The target is Immunity protein 22 from Burkholderia, or possibly one domain of it. Its binding site is a stretch of beta strand surrounded by loops rich in acidic residues, and the binder is a nanobody. All structures and binding effects described here come from computation, not experiment.

Target sequence: MTAPDDGTDEAPLQDFDRRGVVSVWLGMVDRRDDTHLDTLRDLCGVRYYRLDDQESNVFDFRVTSVAELLAELSYSTTYAEAVIAAAAARGIHAARSVVVQYDFAYDPRRVAARLDGDPVFIGVFDYSDA

Starting nanobody: QVQLQESGGGLVQAGGSLRLSCAASGSISGANTQGWYRQAPGKQRELVAAITSDGTTNYANSVKGRFTISRDNAANTVYLQMNSLKPEDTAVYYCNVKYIMSRGLRNIYWGQGTQVTVSS

Co-folded model of the target and the binder:
């Protein structure tokens, strides 16, 4: 017998899995001293993600163009232009780091944690692995 | 997370030699690729040499036969031996480490860079 409680509580229902998209964050803070940081869990309120679907790039936290941060990430030729445009629309042309999560549709409105605004969530973008 | 520090750059006469070092704060053994890149003023960063976890090396055509990449896993250090230097080798040289995940995705760390200047 199914009860009215099945799946209606907010806290356990964080599910961002979505095939074919990539979520993108740009870090604006020098975090070289934060050696045990798990960006998505500690800063973005994510409870679960597949580490094997994550890529990152950091040039010793030097401020670096968004294009250069993305250039060597897998599949980035299929989504980098959209990310650059979205960041530029918010006045962001450079950052200190990038983290991307493939097959993952982050929504900051669906996390319980209070977010400090770094890393900056840029959006969810279609990508192709062909 | 890994911090990388390049050293060994400087001013050298054409035809001379330099040995660059890249010391890592963590292990560089395992499933990763280390590389040396360079960037001259006004130009894009370009690959110079890379070495994979199985010891396979790759070089830019412009440096083949003159430059040698090597790795000392016990010292967590990657080297670039640069012989027969030319003025066009003048650039800031950066090392990196790419940690390769099981899906082939990568986490990339770079050093601060070291200046190499080759005068005639």
């Amino acid at each position: 017998m199914t009860a009215p409680d099945d799946g209606t509580d907010e806290a356990p229902l964080q599910d961002f899995d979505r095939r074919g998209v990539v979520s993108v964050w740009l870090g604006m803070v020098d975090r070289r001293d934060d050696t045990h940081l798990d960006t998505l869990r500690d800063l973005c309120g994510v409870r679960y993600y597949r580490l094997d679907d994550q890529e990152s790039n950091v040039f010793d936290f030097r401020v670096t163009s968004v294009a250069e941060l993305l250039a060597e990430l897998s599949y980035s030729t299929t989504y980098a232009e959209a990310v650059i445009a979205a960041a530029a629309a918010r006045g962001i042309h450079a950052a200190r780091s990038v983290v991307v999560q493939y097959d993952f549709a982050y929504d900051p409105r669906r996390v319980a944690a209070r977010l400090d605004g770094d890393p900056v969530f840029i959006g969810v973008f279609d990508y192709s692995d062909a | 997370q890994v911090q990388l520090q390049e050293s060994g750059g400087g001013l050298v006469q054409a035809g001379g030699s330099l040995r660059l070092s890249c010391a890592a704060s963590g292990s560089i053994s395992g499933a990763n690729t280390q590389g040396w890149y360079r960037q001259a003023p006004g130009k894009q960063r370009e690959l110079v040499a890379a070495i994979t976890s199985d010891g396979t090396t790759n070089y830019a055509n412009s440096v083949k036969g003159r430059f040698t990449i090597s790795r000392d896993n016990a010292a967590n250090t990657v080297y670039l031996q640069m012989n027969s230097l030319k003025p066009e080798d003048t650039a800031v040289y950066y090392c990196n480490v790419k940690y390769i995940m099981s899906r082939g995705l990568r986490n990339i760390y770079w050093g601060q860079g070291t200046q190499v200047t080759v005068s005639s």

Residues are numbered sequentially along each chain, without an antibody scheme. The nanobody's CDR3 loop and the framework just after it run alongside the target's Q54 to V58 strand, pairing backbone to backbone. Each step mutates the working design, meaning the best variant so far, and is compared with it.

## Step 1: G104L

Is the G104L variant a tighter or looser binder than the starting design?

Result: Looser, by prediction. Binder G104 only grazes target S74, and the leucine variant cannot be placed reliably. The loop may need glycine's flexibility or small size here.

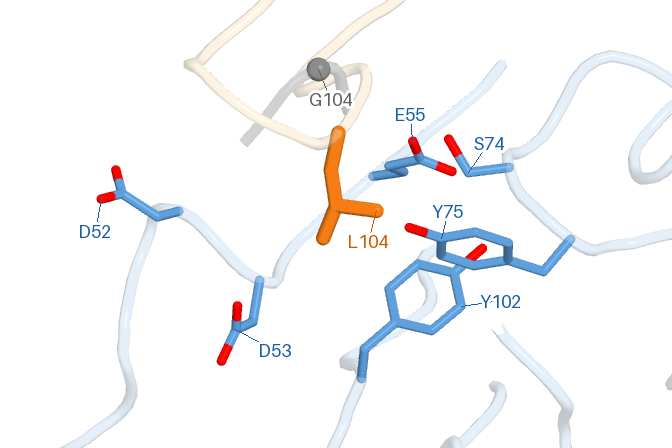
G104L, with the old residue in gray, the new one in orange, and target residues including E55, S74 and Y75 in blue. In every panel, a dashed line is a polar contact in that particular model; the description keeps to bonds found in a majority of the models.

## Step 2: S102Y and N107S

Does the nanobody bind more tightly or more loosely with S102Y and N107S?

Result: Far more loosely, the prediction says. Binder S102 hydrogen-bonds to target D52, and binder N107 to target S56. The variant has no dependable bound structure. A bulky tyrosine and a shorter serine could each disturb those bonds, so neither takes the blame alone.

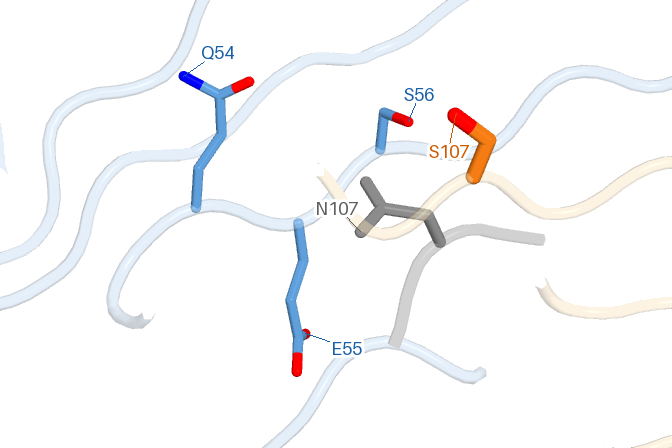
N107S beside target Q54, E55 and S56.

## Step 3: G104N and R106Y

Suppose G104N and R106Y are introduced. What happens to binding?

Result: It is predicted to weaken greatly. Binder R106 pairs with the target strand through its backbone and also hydrogen-bonds to the backbone of target E72. The variant's placement is uncertain, but losing a positive charge near acidic residues may hurt, as may replacing the glycine beside target S74.

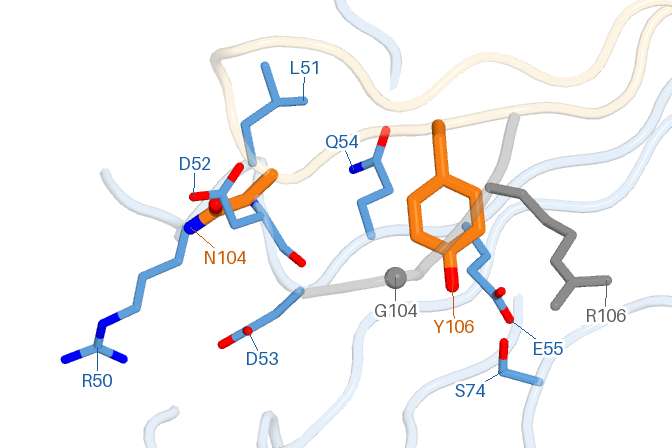
R106Y and G104N laid onto the earlier design's pose, near target D53, E55 and S74.

## Step 4: R103I

Does R103I push affinity up or down?

Result: Down, as computed. Binder R103 forms salt bridges with target D53 and D103 and a hydrogen bond with target Y127. No convincing complex emerges with isoleucine, whose side chain offers neither charge nor hydrogen bonds, a likely reason for the drop.

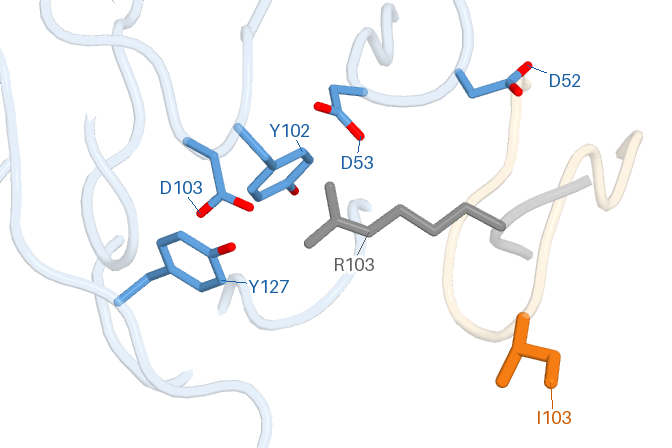
R103I with target D53, D103 and Y127.

## Step 5: L105H

Relative to the working design, is L105H tighter or looser?

Result: Much looser in the model. Binder L105 nestles against target D53, E55, Y75 and Y102. Where the variant sits is unclear, but a flat, polar histidine probably fits against those tyrosines less well than leucine does.

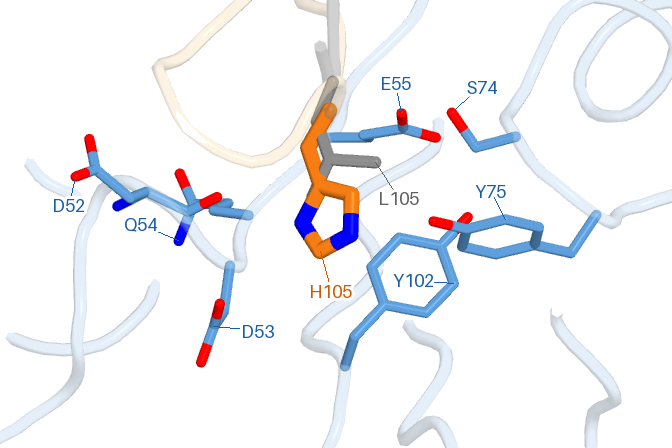
L105H among target D53, E55, Y75 and Y102.

## Step 6: L105I and Y109W

With L105I and Y109W, does the nanobody hold on more tightly or more loosely?

Result: Its predicted hold is far looser. Binder L105 rests against the target's tyrosines and binder Y109 against target V58, while the replacements' contacts cannot be assigned. Isoleucine branches closer to the backbone and tryptophan adds bulk, so either could spoil the fit.

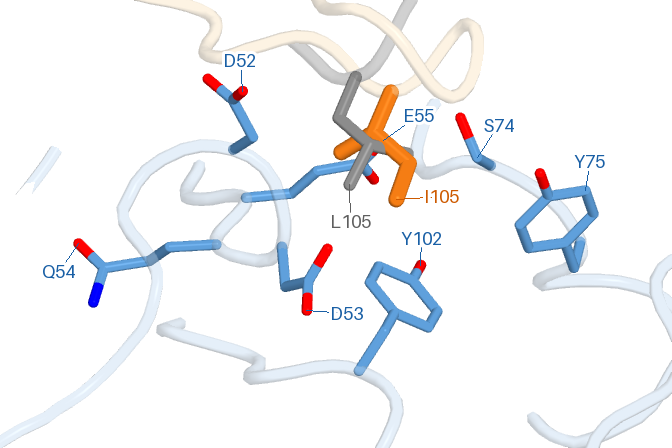
L105I near target D53, E55, Y75 and Y102.

## Step 7: N107H and I108L

What happens to binding if N107H and I108L go in together?

Result: It is expected to improve. Binder H107 keeps a hydrogen bond to target S56, exchanges the bond to that residue's backbone for one to the backbone of target Q54, and lies against Q54 and E55. The ring seems to cover more of the strand than asparagine does.

Binder L108, like isoleucine, pairs with the backbone of target S56 and V58 and touches N57. Binder R106 loses its bond to the backbone of target E72. Both mutations enter the working design.

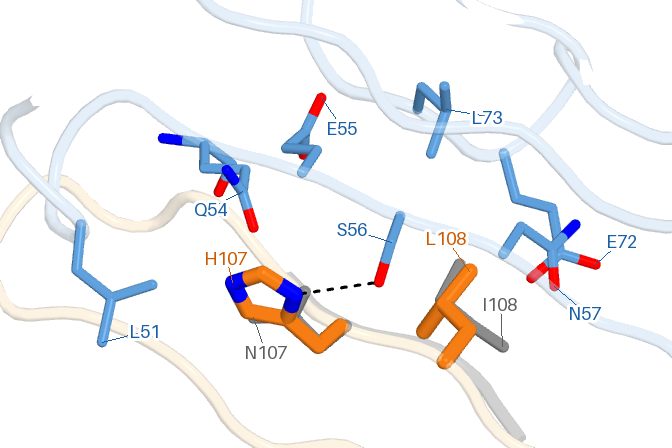
N107H and I108L along target Q54, E55, S56 and N57.

## Step 8: N32D and M101G

Do N32D and M101G move affinity up or down?

Result: Predicted affinity goes down. Binder position 32, in CDR1, makes no lasting target contact either way. Binder M101 leans on target L51 and D52, and glycine gives that up. The working design's salt bridge from binder R106 to target E55 also disappears. Lost packing is a plausible cause, though the added negative charge could contribute.

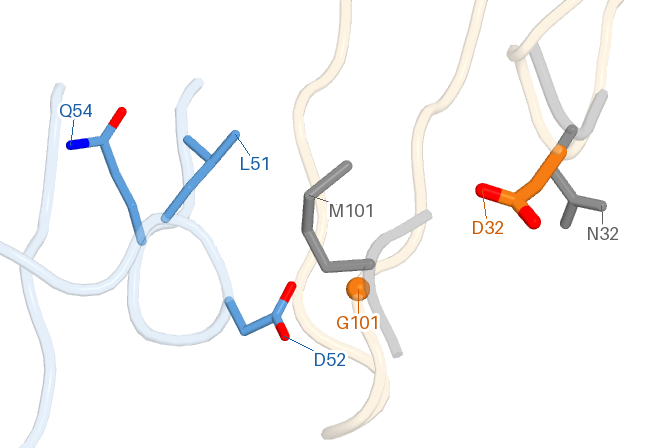
M101G and N32D, with target L51, D52 and Q54.

## Step 9: H107Q and L108Y

Is a variant carrying H107Q and L108Y a tighter or looser binder?

Result: Far looser, by computation. Binder H107 and L108 both lie along the target strand, and their replacement leaves no trustworthy bound arrangement. Glutamine may lose the ring's packing, tyrosine may crowd the backbone pairing, or both.

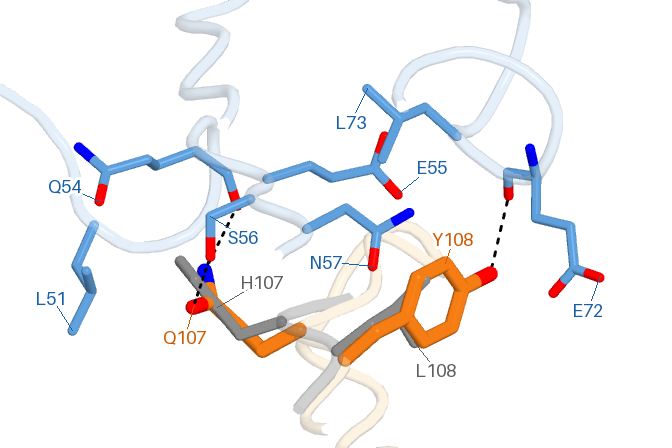
H107Q and L108Y near target Q54, S56, N57 and L73.

## Step 10: H107N

Does H107N alone make the nanobody bind more tightly or more loosely?

Result: More loosely, according to the model. Asparagine returns to bonding with target S56 and its backbone, giving up the contacts with Q54 and E55. Binder R106 regains its bond to target E72 but loses the E55 salt bridge, and binder W110 loses its backbone pairing with target V58. Since binder L108 stays, this comparison supports the histidine in its own right.

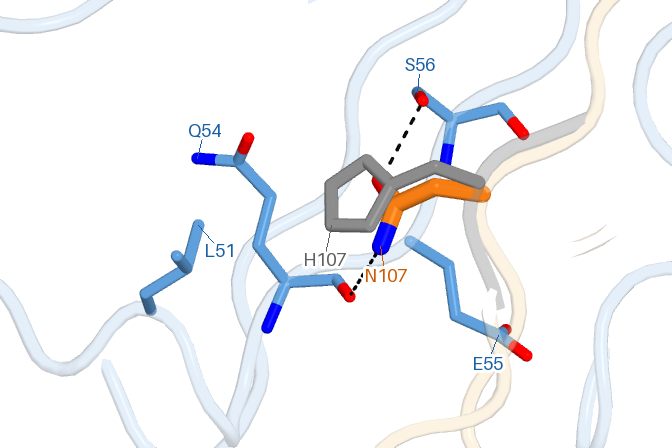
H107N beside target L51, Q54, E55 and S56.

## Step 11: R106K

Suppose the working design takes R106K. How does binding respond?

Result: It is predicted to strengthen. Lysine keeps arginine's salt bridge to target E55 and its backbone bonds to E55 and S56. It adds hydrogen bonds to target S74 and the backbone of E72. Its compact charged tip apparently fits better between the target's strand and this loop. R106K joins the working design.

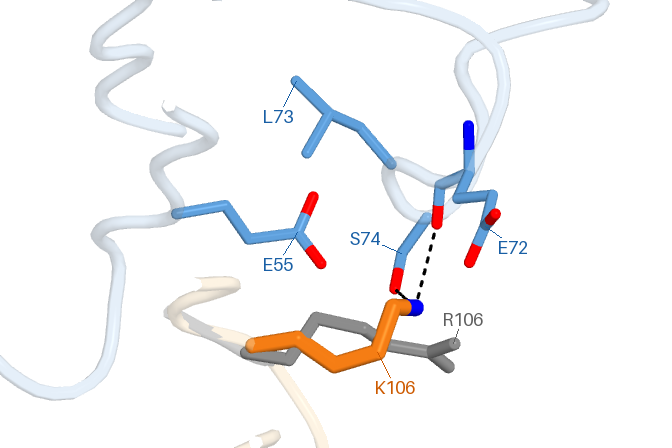
R106K with target E55, E72, L73 and S74.

## Step 12: L105Y and H107T

Which way do L105Y and H107T push affinity?

Result: Sharply down, in the prediction. The variant gives no reliable picture of its contacts. Tyrosine may be too large for leucine's place against target Y75 and Y102, while threonine probably cannot cover target Q54 and E55 as histidine does. Their effects cannot be separated here.

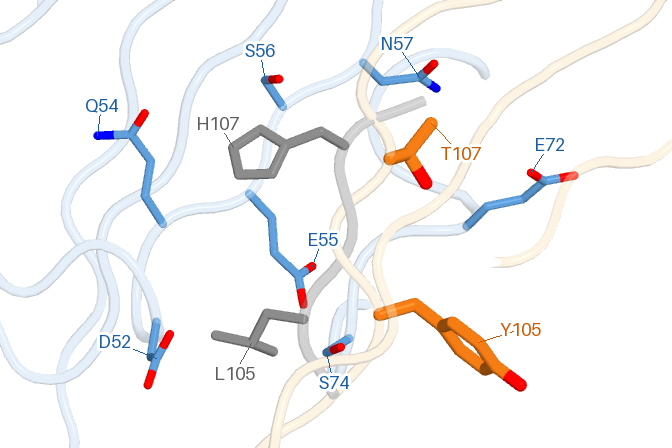
L105Y and H107T near target Q54, E55, S56 and S74.

## Step 13: H107N alongside K106

Now that the binder carries K106, is the H107N variant tighter or looser?

Result: Much looser, as modelled. Asparagine retains only a hydrogen bond to target S56, losing histidine's bond to the Q54 backbone and its packing against Q54 and E55. Histidine is thus favored with either arginine or lysine next door.

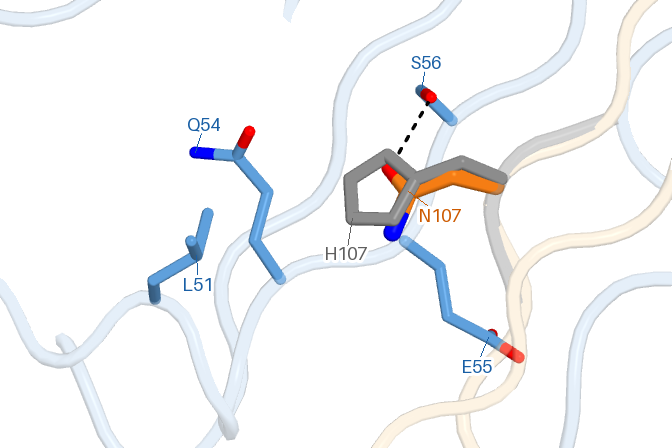
H107N with target Q54, E55 and S56.

## Step 14: R103Y and L105I

Do R103Y and L105I leave the nanobody binding more tightly or more loosely?

Result: Far more loosely, the computation suggests. The bound position is unresolved, but tyrosine cannot reproduce arginine's salt bridges to target D53 and D103, and isoleucine reshapes the contact with the target's tyrosines. L105I appears only with other mutations, so its own cost is unknown.

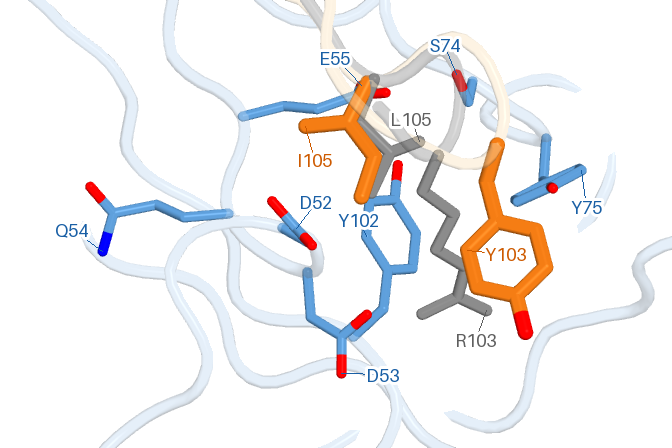
R103Y and L105I near target D53, E55, Y75 and Y102.

## Step 15: L108F

If L108F is introduced, what becomes of binding?

Result: It is expected to weaken substantially. Phenylalanine still touches target N57 and now reaches E72 and L73, but its backbone no longer pairs with target V58. Binder K106 also loses its bond to the backbone of target E72. The larger ring seems to gain packing at the expense of strand alignment.

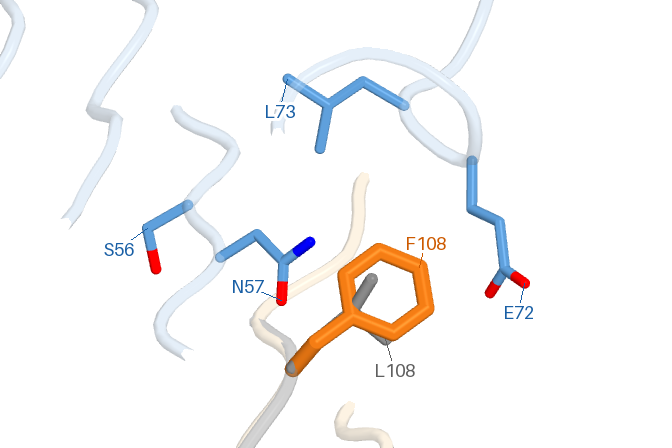
L108F among target S56, N57, E72 and L73.

## What this target wants

The best design overall carries N107H, I108L and R106K. It is predicted to bind far better than the start, with moderate confidence in the modelled interface.

Final nanobody: QVQLQESGGGLVQAGGSLRLSCAASGSISGANTQGWYRQAPGKQRELVAAITSDGTTNYANSVKGRFTISRDNAANTVYLQMNSLKPEDTAVYYCNVKYIMSRGLKHLYWGQGTQVTVSS

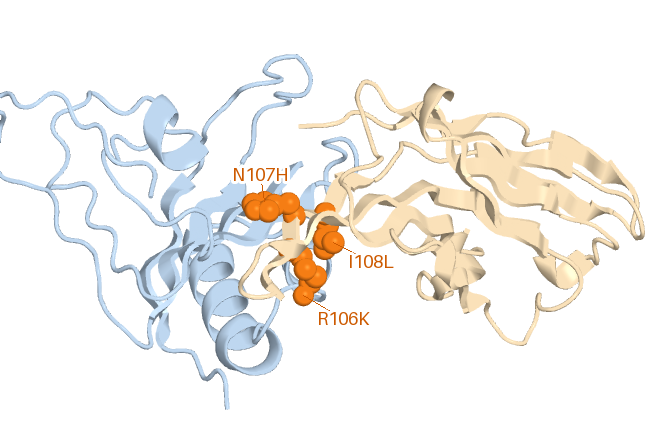
The whole final complex, with the target in pale blue, the binder in pale orange and the side chains changed from the start as orange spheres.

The predictions favor a binder whose residues 106, 108 and 110 pair with the target's backbone at S56 and V58. Along that stretch, they prefer lysine at 106 to link target E55 with E72 and S74, and histidine at 107 to cover target Q54 and E55. A medium aliphatic side chain suits binder position 108, although no step isolates leucine against isoleucine.

Earlier in CDR3, they favor glycine at 104, arginine at 103 facing the target's aspartates, and leucine at 105 against its tyrosines. Binder M101, S102 and Y109 also make contacts, but the case for keeping them rests on paired mutations. The framework contributes too, including salt bridges from binder R45 to target E68 and E72, though no step tests it.

The predictions argue against removing the charge at binder position 103, adding bulk at 104, or replacing L105 or H107. They also disfavor an aromatic ring at 108, where touching more of the target appears not to make up for lost backbone pairing.